The target is an RsbT co-antagonist protein RsbRD N-terminal domain-containing protein from unclassified Gemmatimonadota; the sequence may cover just one domain.

Target sequence: MSLVTQARRQAGEVIARSANEIAQSWRDAVRADQKIEGDDKLPDLLLTNQVPALLAEIAAALAEGEGSDTAESSIARRRRGIRFGKLRGLAQYDAADLYREFKHLRQAVWKLLRRELDWSRGDAFEVMLVIDQYLDEVIGASLRGFFEASERAQGGSARSSGETDADQP

Starting design, a 77-residue minibinder: MDEEALFELFAELRSEDFSEDITEHLGIYSPFERNFRRIRREYRRLRDSGSSEDAVEFVIERFRRLRERFARLRRRR

Modelled complex:
Amino acid sequence: MSLVTQARRQAGEVIARSANEIAQSWRDAVRADQKIEGDDKLPDLLLTNQVPALLAEIAAALAEGEGSDTAESSIARRRRGIRFGKLRGLAQYDAADLYREFKHLRQAVWKLLRRELDWSRGDAFEVMLVIDQYLDEVIGASLRGFFEASERAQGGSARSSGETDADQP
Amino acid sequence: MDEEALFELFAELRSEDFSEDITEHLGIYSPFERNFRRIRREYRRLRDSGSSEDAVEFVIERFRRLRERFARLRRRR
Repeated sequence: MSLVTQARRQAGEVIARSANEIAQSWRDAVRADQKIEGDDKLPDLLLTNQVPALLAEIAAALAEGEGSDTAESSIARRRRGIRFGKLRGLAQYDAADLYREFKHLRQAVWKLLRRELDWSRGDAFEVMLVIDQYLDEVIGASLRGFFEASERAQGGSARSSGETDADQP
Repeated sequence: MDEEALFELFAELRSEDFSEDITEHLGIYSPFERNFRRIRREYRRLRDSGSSEDAVEFVIERFRRLRERFARLRRRR
């Protein structure tokens, strides 16, 4: 079992206890971003409902150390990402809007950590690496859920017509 | 070790809109995103090989060159 640095432990604690504050800051940033055209399509509750759980998983990833990732935690991460993306695909988001939502989440977390961590210790950049890699994984799962939901919405309306299209899209 | 400078550069690179127009192509990563991820992996490898000060300096220079390269491409357009 790998050692967990002090910075990772501190960051995990800060994120876990501030999860609702981060989620609110993120929501405000998403609503303020005029490039996100789909954000009016989800009420605040649905927009933010998975964000505290994502933050708890980030906090857990920070506490785990290298090599402690389990198949169960990996499956749960992928399922959550898929669900996050599926909701936005059904709400007719653009894929770029989904990506921008994750950029705002990363920034909200990093803004908090910039204020709360002791950056003089020399082990704080690893925290950014863990968070960045976790979010890349969730973004990938979210894009899969997003596109599956978008295809189902289009295919659902075509299915009742007895589709005979040869290219199977 | 100048981790604060690295944090600021990393955060700046992740806040830029270098790749958003390309994300629409079904998860196809932009050249910026591919290079950013390669540099991130390279940092980890160098750090694990035992010289974290050299890894930080090397990666700062690589991230600065990446930023400059794509800033120039934006200006020429």

Every structure and binding outcome here comes from computational prediction, and none has been measured.

The binder sits against a mostly helical face of the target. Its first helix lays L6, F7 and F10 on a hydrophobic patch that includes target W110, W119, F125, M128 and L129. Binder R14, along with R37 and R40 from the third helix, forms salt bridges at an acidic patch made of target D132 and D136. Each variant is built on the working design, the best so far, and compared with it.

## Variant 1: L26→F + R40→F

Binder L26, in a loop, rests on target F147. Binder R40 lies against target L129 and Q133 and forms salt bridges with D132 and D136. With these edits, the binder is predicted to hold the target more loosely than the working design does. No reliable pose emerges, and the loss cannot be assigned to either edit from this variant alone. Neither is kept.

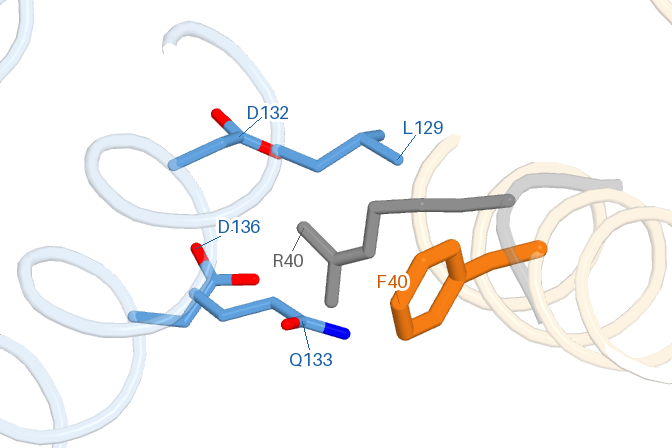
R40→F near target L129, D132, Q133 and D136, with the variant laid onto the earlier pose; the old side chain is gray, the new one orange and target residues blue. These views use one predicted model apiece and draw its polar contacts as dashes; the discussion ignores those that don't recur across predictions.

## Variant 2: R40→F

The same arginine, paired with target D132 and D136, now changes by itself. With R40→F, predicted binding comes out weaker, again without a trustworthy pose. Phenylalanine could in principle cover target L129, but it offers the aspartates neither charge nor hydrogen bonds, which likely explains the loss. R40 stays.

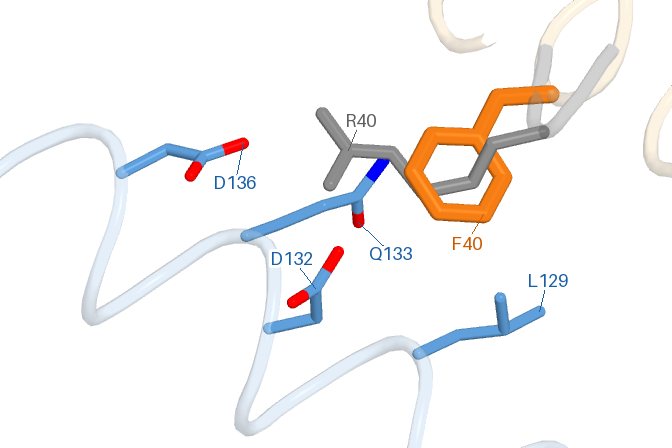
R40→F overlaid on the earlier pose, beside target L129, D132, Q133 and D136.

## Variant 3: F10→L

Binder F10, in the first helix, packs against target W110, F125, L129 and D132. F10→L appears to impair predicted binding, and the binder's placement becomes uncertain. Leucine is still hydrophobic but is smaller and lacks a flat ring, so it probably fills this space less well. The edit is dropped.

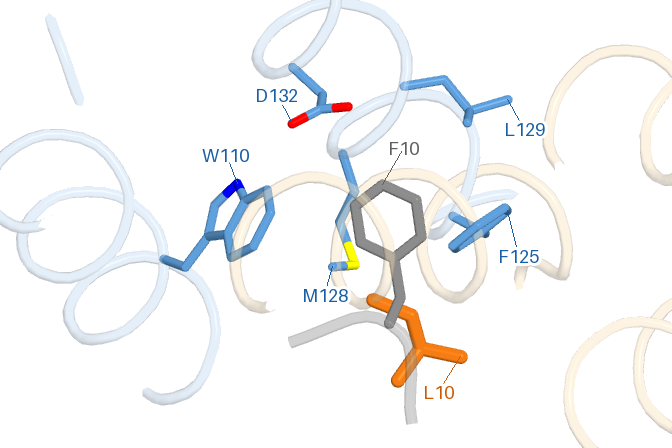
F10→L overlaid on the earlier pose, with target W110, F125, M128, L129 and D132.

## Variant 4: L6→Q

Binder L6, a turn earlier on that helix, touches target F125. Carrying L6→Q, the modelled complex appears less stable than with the working design. It has no dependable pose. A polar amide is plausibly a poor substitute for leucine against an aromatic ring, and L6 stays.

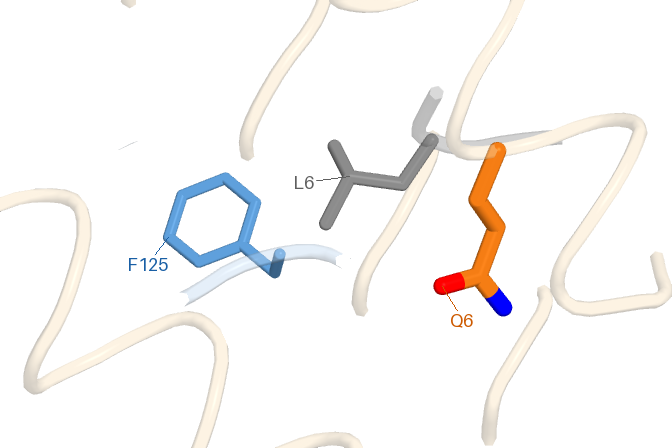
L6→Q beside target F125.

## Variant 5: R14→Y

Binder R14 forms salt bridges with target D132 and D136 and lies against W110 and R106, despite sharing a charge with the latter. The predicted affinity with R14→Y trails that of the working design. The variant settles into no clear position. Tyrosine lacks arginine's guanidinium group, which seems to matter more for the aspartates than it costs near target R106. The edit is discarded.

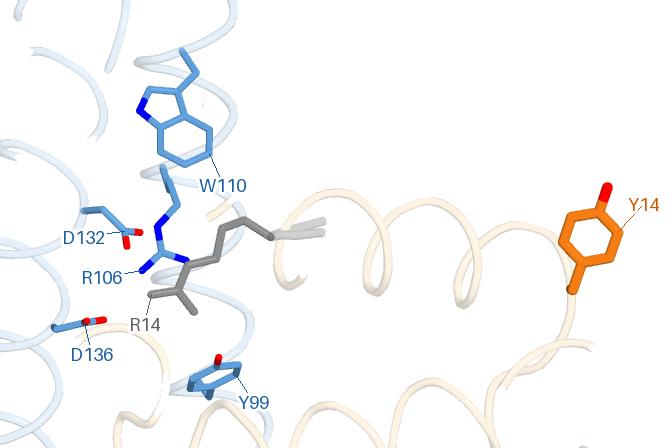
R14→Y overlaid on the earlier pose, among target Y99, R106, W110, D132 and D136.

## Variant 6: F7→M

Binder F7, also in the first helix, nestles against target R114, W119 and M128. F7→M is predicted to be unfavorable for binding, and it leaves the pose unresolved. Flexible methionine probably cannot replace the broad, rigid face that a ring presents to tryptophan and arginine side chains. F7 stays.

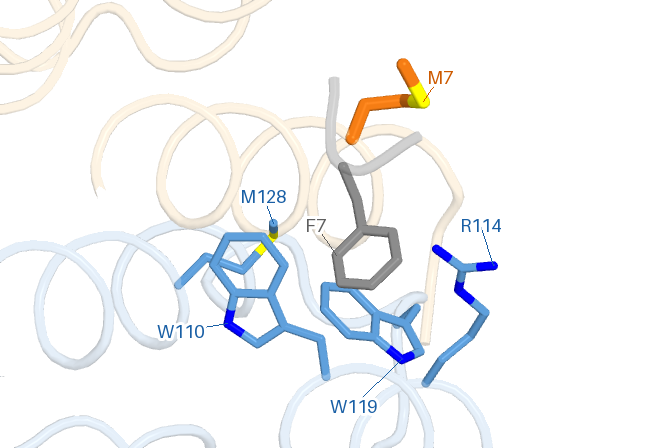
F7→M overlaid on the earlier pose, with target W110, R114, W119 and M128.

## Variant 7: R40→H

This edit returns to the third-helix arginine that spans target L129, D132, Q133 and D136. With histidine there, the binder is expected to bind more loosely. No convincing pose is found. Histidine is polar but shorter and mostly uncharged at neutral pH, so together with R40→F it suggests a need for a long, positive side chain. R40 stays.

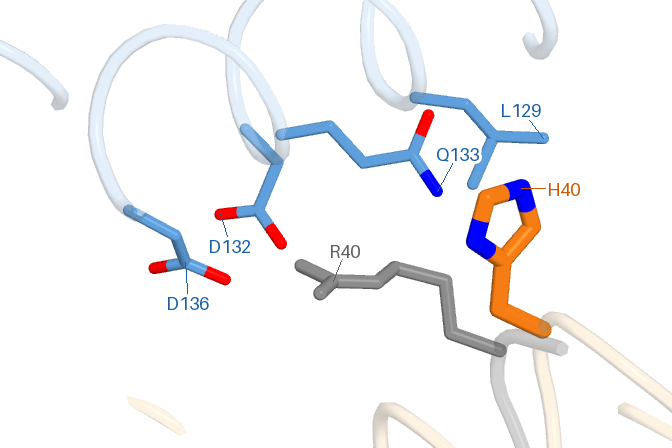
R40→H overlaid on the earlier pose, near target L129, D132, Q133 and D136.

## Variant 8: S15→T + L26→R

Binder S15 makes a hydrogen bond to target K103 involving the backbone, and binder L26 rests on target F147. With S15→T + L26→R, predicted binding comes out about equal to the working design's.

T15 now touches target Q107, and R26 pairs with target E151. Binder F18 and S19 gain contacts around target A96, Y99 and R100. Meanwhile, binder T23 leaves target Y99, and the salt bridges from binder E20 to target R100 and binder R37 to target D136 disappear. Gains and losses may cancel. Neither edit is carried forward.

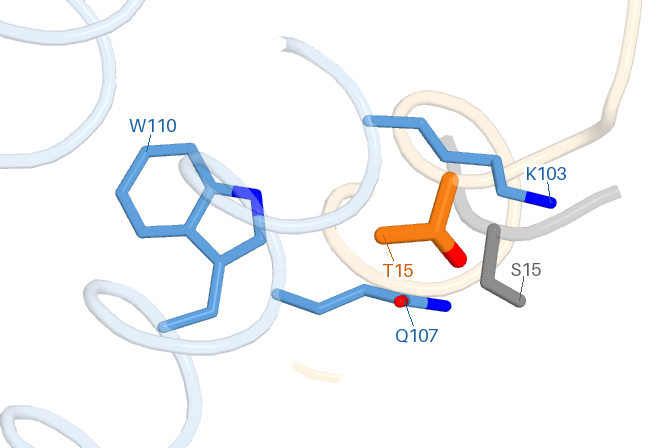
S15→T with target K103, Q107 and W110.

## Variant 9: E8→N + N35→E

Binder E8, in the first helix, forms a salt bridge with target R114, while binder N35, in the third, has no consistent contact. The pair appears to improve predicted binding.

N8 hydrogen-bonds to target R114, and E35 stays clear of the target. Binder E33 gains a hydrogen bond to target Y99 and binder R40 packs against target D132, though binder T23 loses touch with Y99. The salt bridge is evidently dispensable, but the contacts do not reveal which edit helps. Both enter the working design.

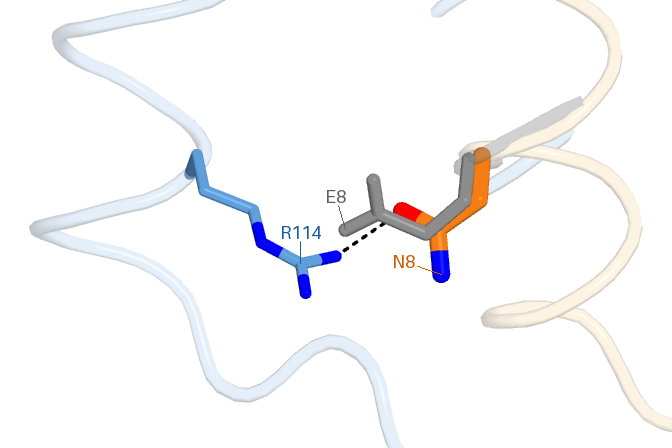
E8→N beside target R114.

## Variant 10: R14→K

In the working design, binder R14 lies against target R106 and W110 and pairs with D132. Carrying R14→K, the predicted complex appears less stable.

Lysine keeps those contacts. Binder S15 picks up a backbone hydrogen bond with target K103, while binder R40 no longer packs against target D132. Since both tyrosine and lysine fall short, charge alone seems insufficient: arginine's flat guanidinium may lie better on tryptophan while bonding to aspartate. R14 stays.

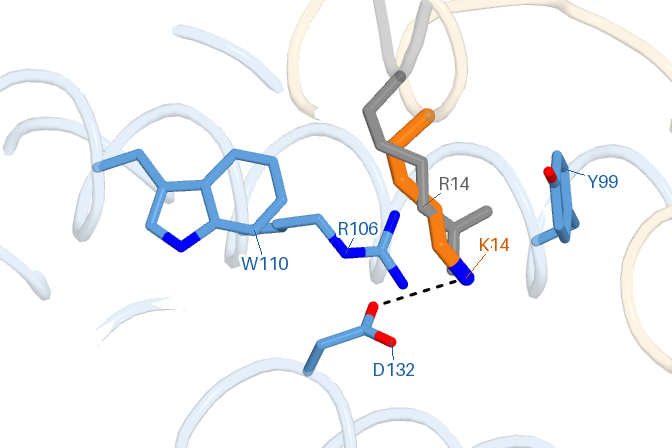
R14→K among target Y99, R106, W110 and D132.

## Variant 11: E33→G

Binder E33, in the third helix, touches and hydrogen-bonds to target Y99, and sits near the like-charged target D136. The predicted affinity with E33→G falls far below the working design's. No reliable pose remains. Any relief from repulsion is apparently outweighed; glycine removes the side-chain contacts and may also loosen the helix carrying binder R37 and R40. The edit is dropped.

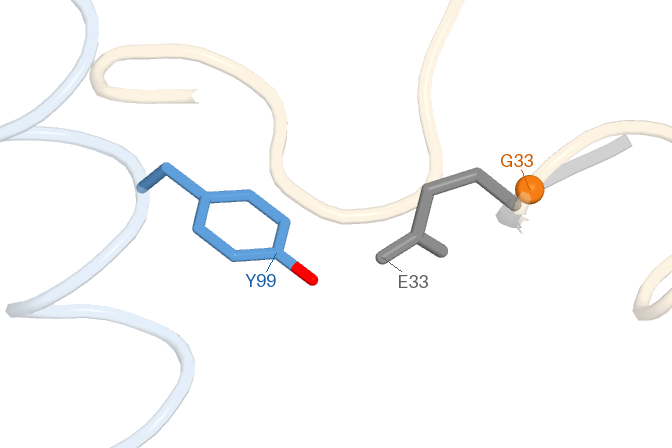
E33→G overlaid on the earlier pose, next to target Y99.

## Variant 12: F7→K

The ring packed against target R114, W119 and M128 now gives way to lysine. F7→K is predicted to be strongly unfavorable, with the binder's position left in doubt. Like methionine, lysine lacks a ring, and it would also bring a positive charge into a largely hydrophobic site beside target R114. That probably adds to the penalty, and F7 stays.

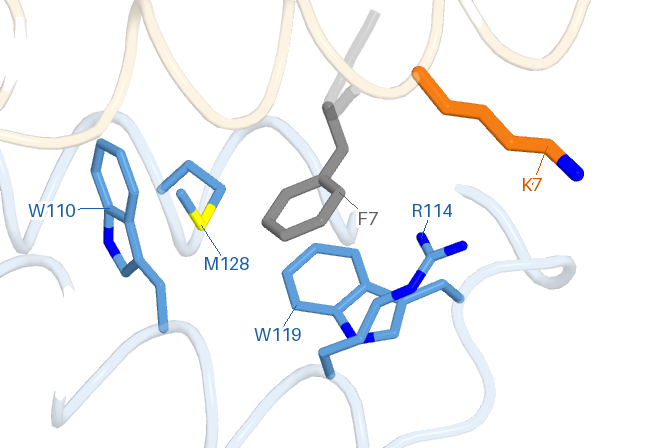
F7→K overlaid on the earlier pose, with target W110, R114, W119 and M128.

## Variant 13: R37→H

Binder R37, in the third helix, lies against target D136 and forms a salt bridge with it. With R37→H, the binder is predicted to hold the target far more loosely. The pose becomes unreliable. As at binder position 40, histidine probably lacks the reach and charge that the acidic patch calls for. R37 stays.

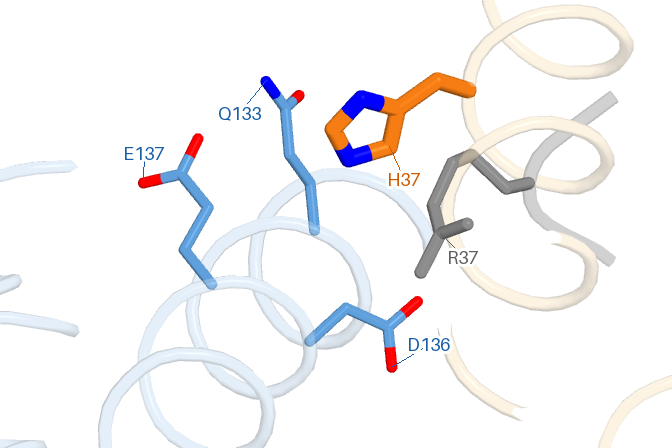
R37→H near target Q133, D136 and E137.

## Variant 14: S15→N

Binder S15, in the first helix, only grazes target K103 and Q107 in the working design. With S15→N, predicted binding comes out much stronger.

N15 packs against target Q107, and its longer, polar side chain may suit the glutamine's amide. However, T15 also reached Q107 with no net gain, albeit alongside L26→R, so this contact does not fully explain the size of the effect. N15 joins the working design.

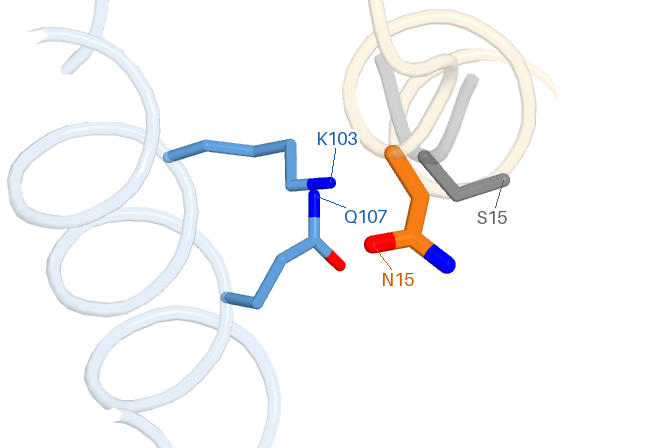
S15→N with target K103 and Q107.

## Variant 15: F63→V

Binder F63, in the fourth helix, touches target F125. F63→V appears to improve predicted binding.

V63 makes no lasting contact with the target. Binder T23 gains a contact with target A95, while binder E33 loses its hydrogen bond to target Y99 and binder R37 stops packing against target D136. These changes do not account for the gain, though a smaller side chain may ease crowding around target F125. V63 is carried forward.

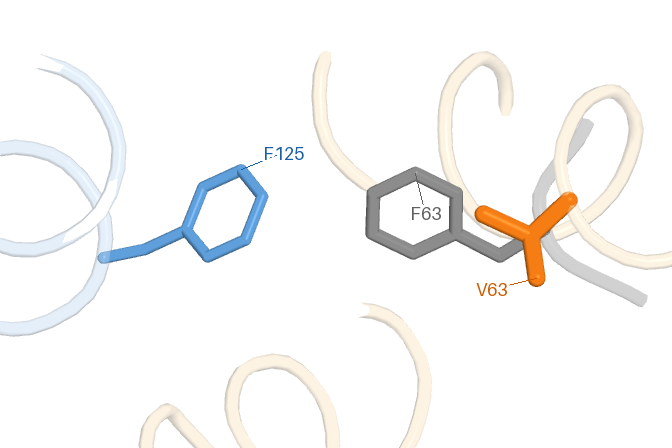
F63→V beside target F125.

## Variant 16: D17→V

Binder D17, in the loop after the first helix, forms salt bridges with target K35 and R100. Carrying D17→V, the modelled complex appears far less stable.

V17 has no steady partner. Binder S19 comes away from target A96 and Y99, binder N15 trades packing for a hydrogen bond at target Q107, and binder F18 meets target K103. The aspartate likely anchors this loop to the basic residues, which valine cannot do. D17 stays.

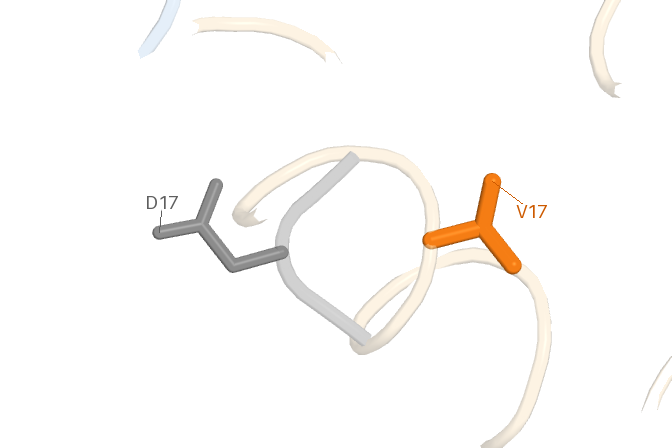
D17→V, with the old binder laid onto the new pose and no target residue near enough to be drawn.

## Variant 17: F10→Y + L13→I

Binder F10 now packs against target W110, F125, M128, L129 and D132. Binder L13, on the same helix, makes no regular contact. The predicted affinity with F10→Y + L13→I exceeds that of the working design.

Y10 retains the packing, except at target M128, and adds a hydrogen bond to target D132. I13 stays off the target. Binder E3 and F7 gain packing against target F125, as does binder R14 against target D132. A ring tipped with a hydroxyl plausibly suits this border between hydrophobic and acidic surface, but the edits are not tested apart. Both are kept.

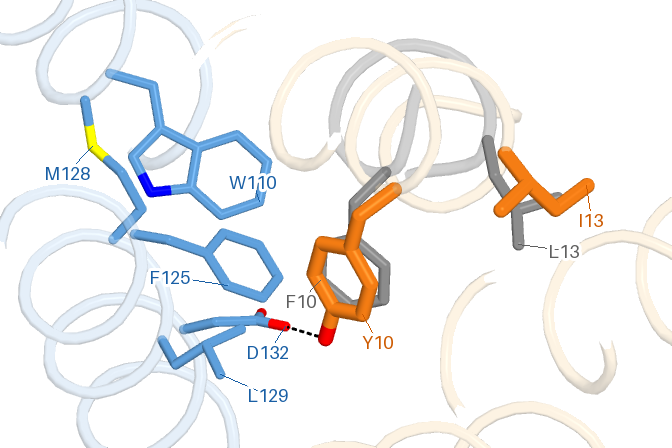
F10→Y + L13→I, with target W110, F125, M128, L129 and D132.

## The final design

Variant 17 is the best overall, carrying E8→N + F10→Y + L13→I + S15→N + N35→E + F63→V. It is predicted to bind far better than the starting design, and its interface is modelled with confidence.

Final sequence: MDEEALFNLYAEIRNEDFSEDITEHLGIYSPFEREFRRIRREYRRLRDSGSSEDAVEFVIERVRRLRERFARLRRRR

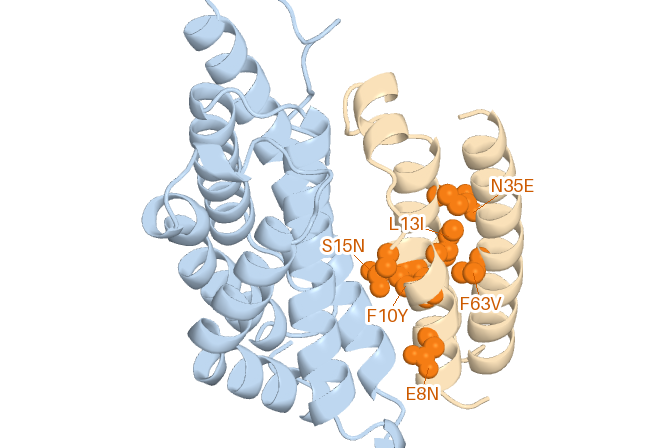
The whole final complex, with the target pale blue, the binder pale orange and side chains that differ from the start as orange spheres.

## What this target wants

On the hydrophobic patch around target W110, W119 and F125, the predictions favor leucine at binder position 6 and aromatic rings at 7 and 10. Tyrosine at 10 can also reach target D132, though its gain comes together with I13. At target D132 and D136, they favor arginine at binder positions 14, 37 and 40. Nearby, they prefer asparagine at binder position 15, against target Q107, and aspartate at 17, facing target K35 and R100.

The predictions argue against a polar residue at binder position 6, losing the ring at 7 or 10, and replacing those arginines, even with lysine at 14. Glycine at 33 and valine at 17 are also costly. Not every contact needs preserving: predicted binding improves in variants that give up the salt bridge at binder position 8 or the ring at 63.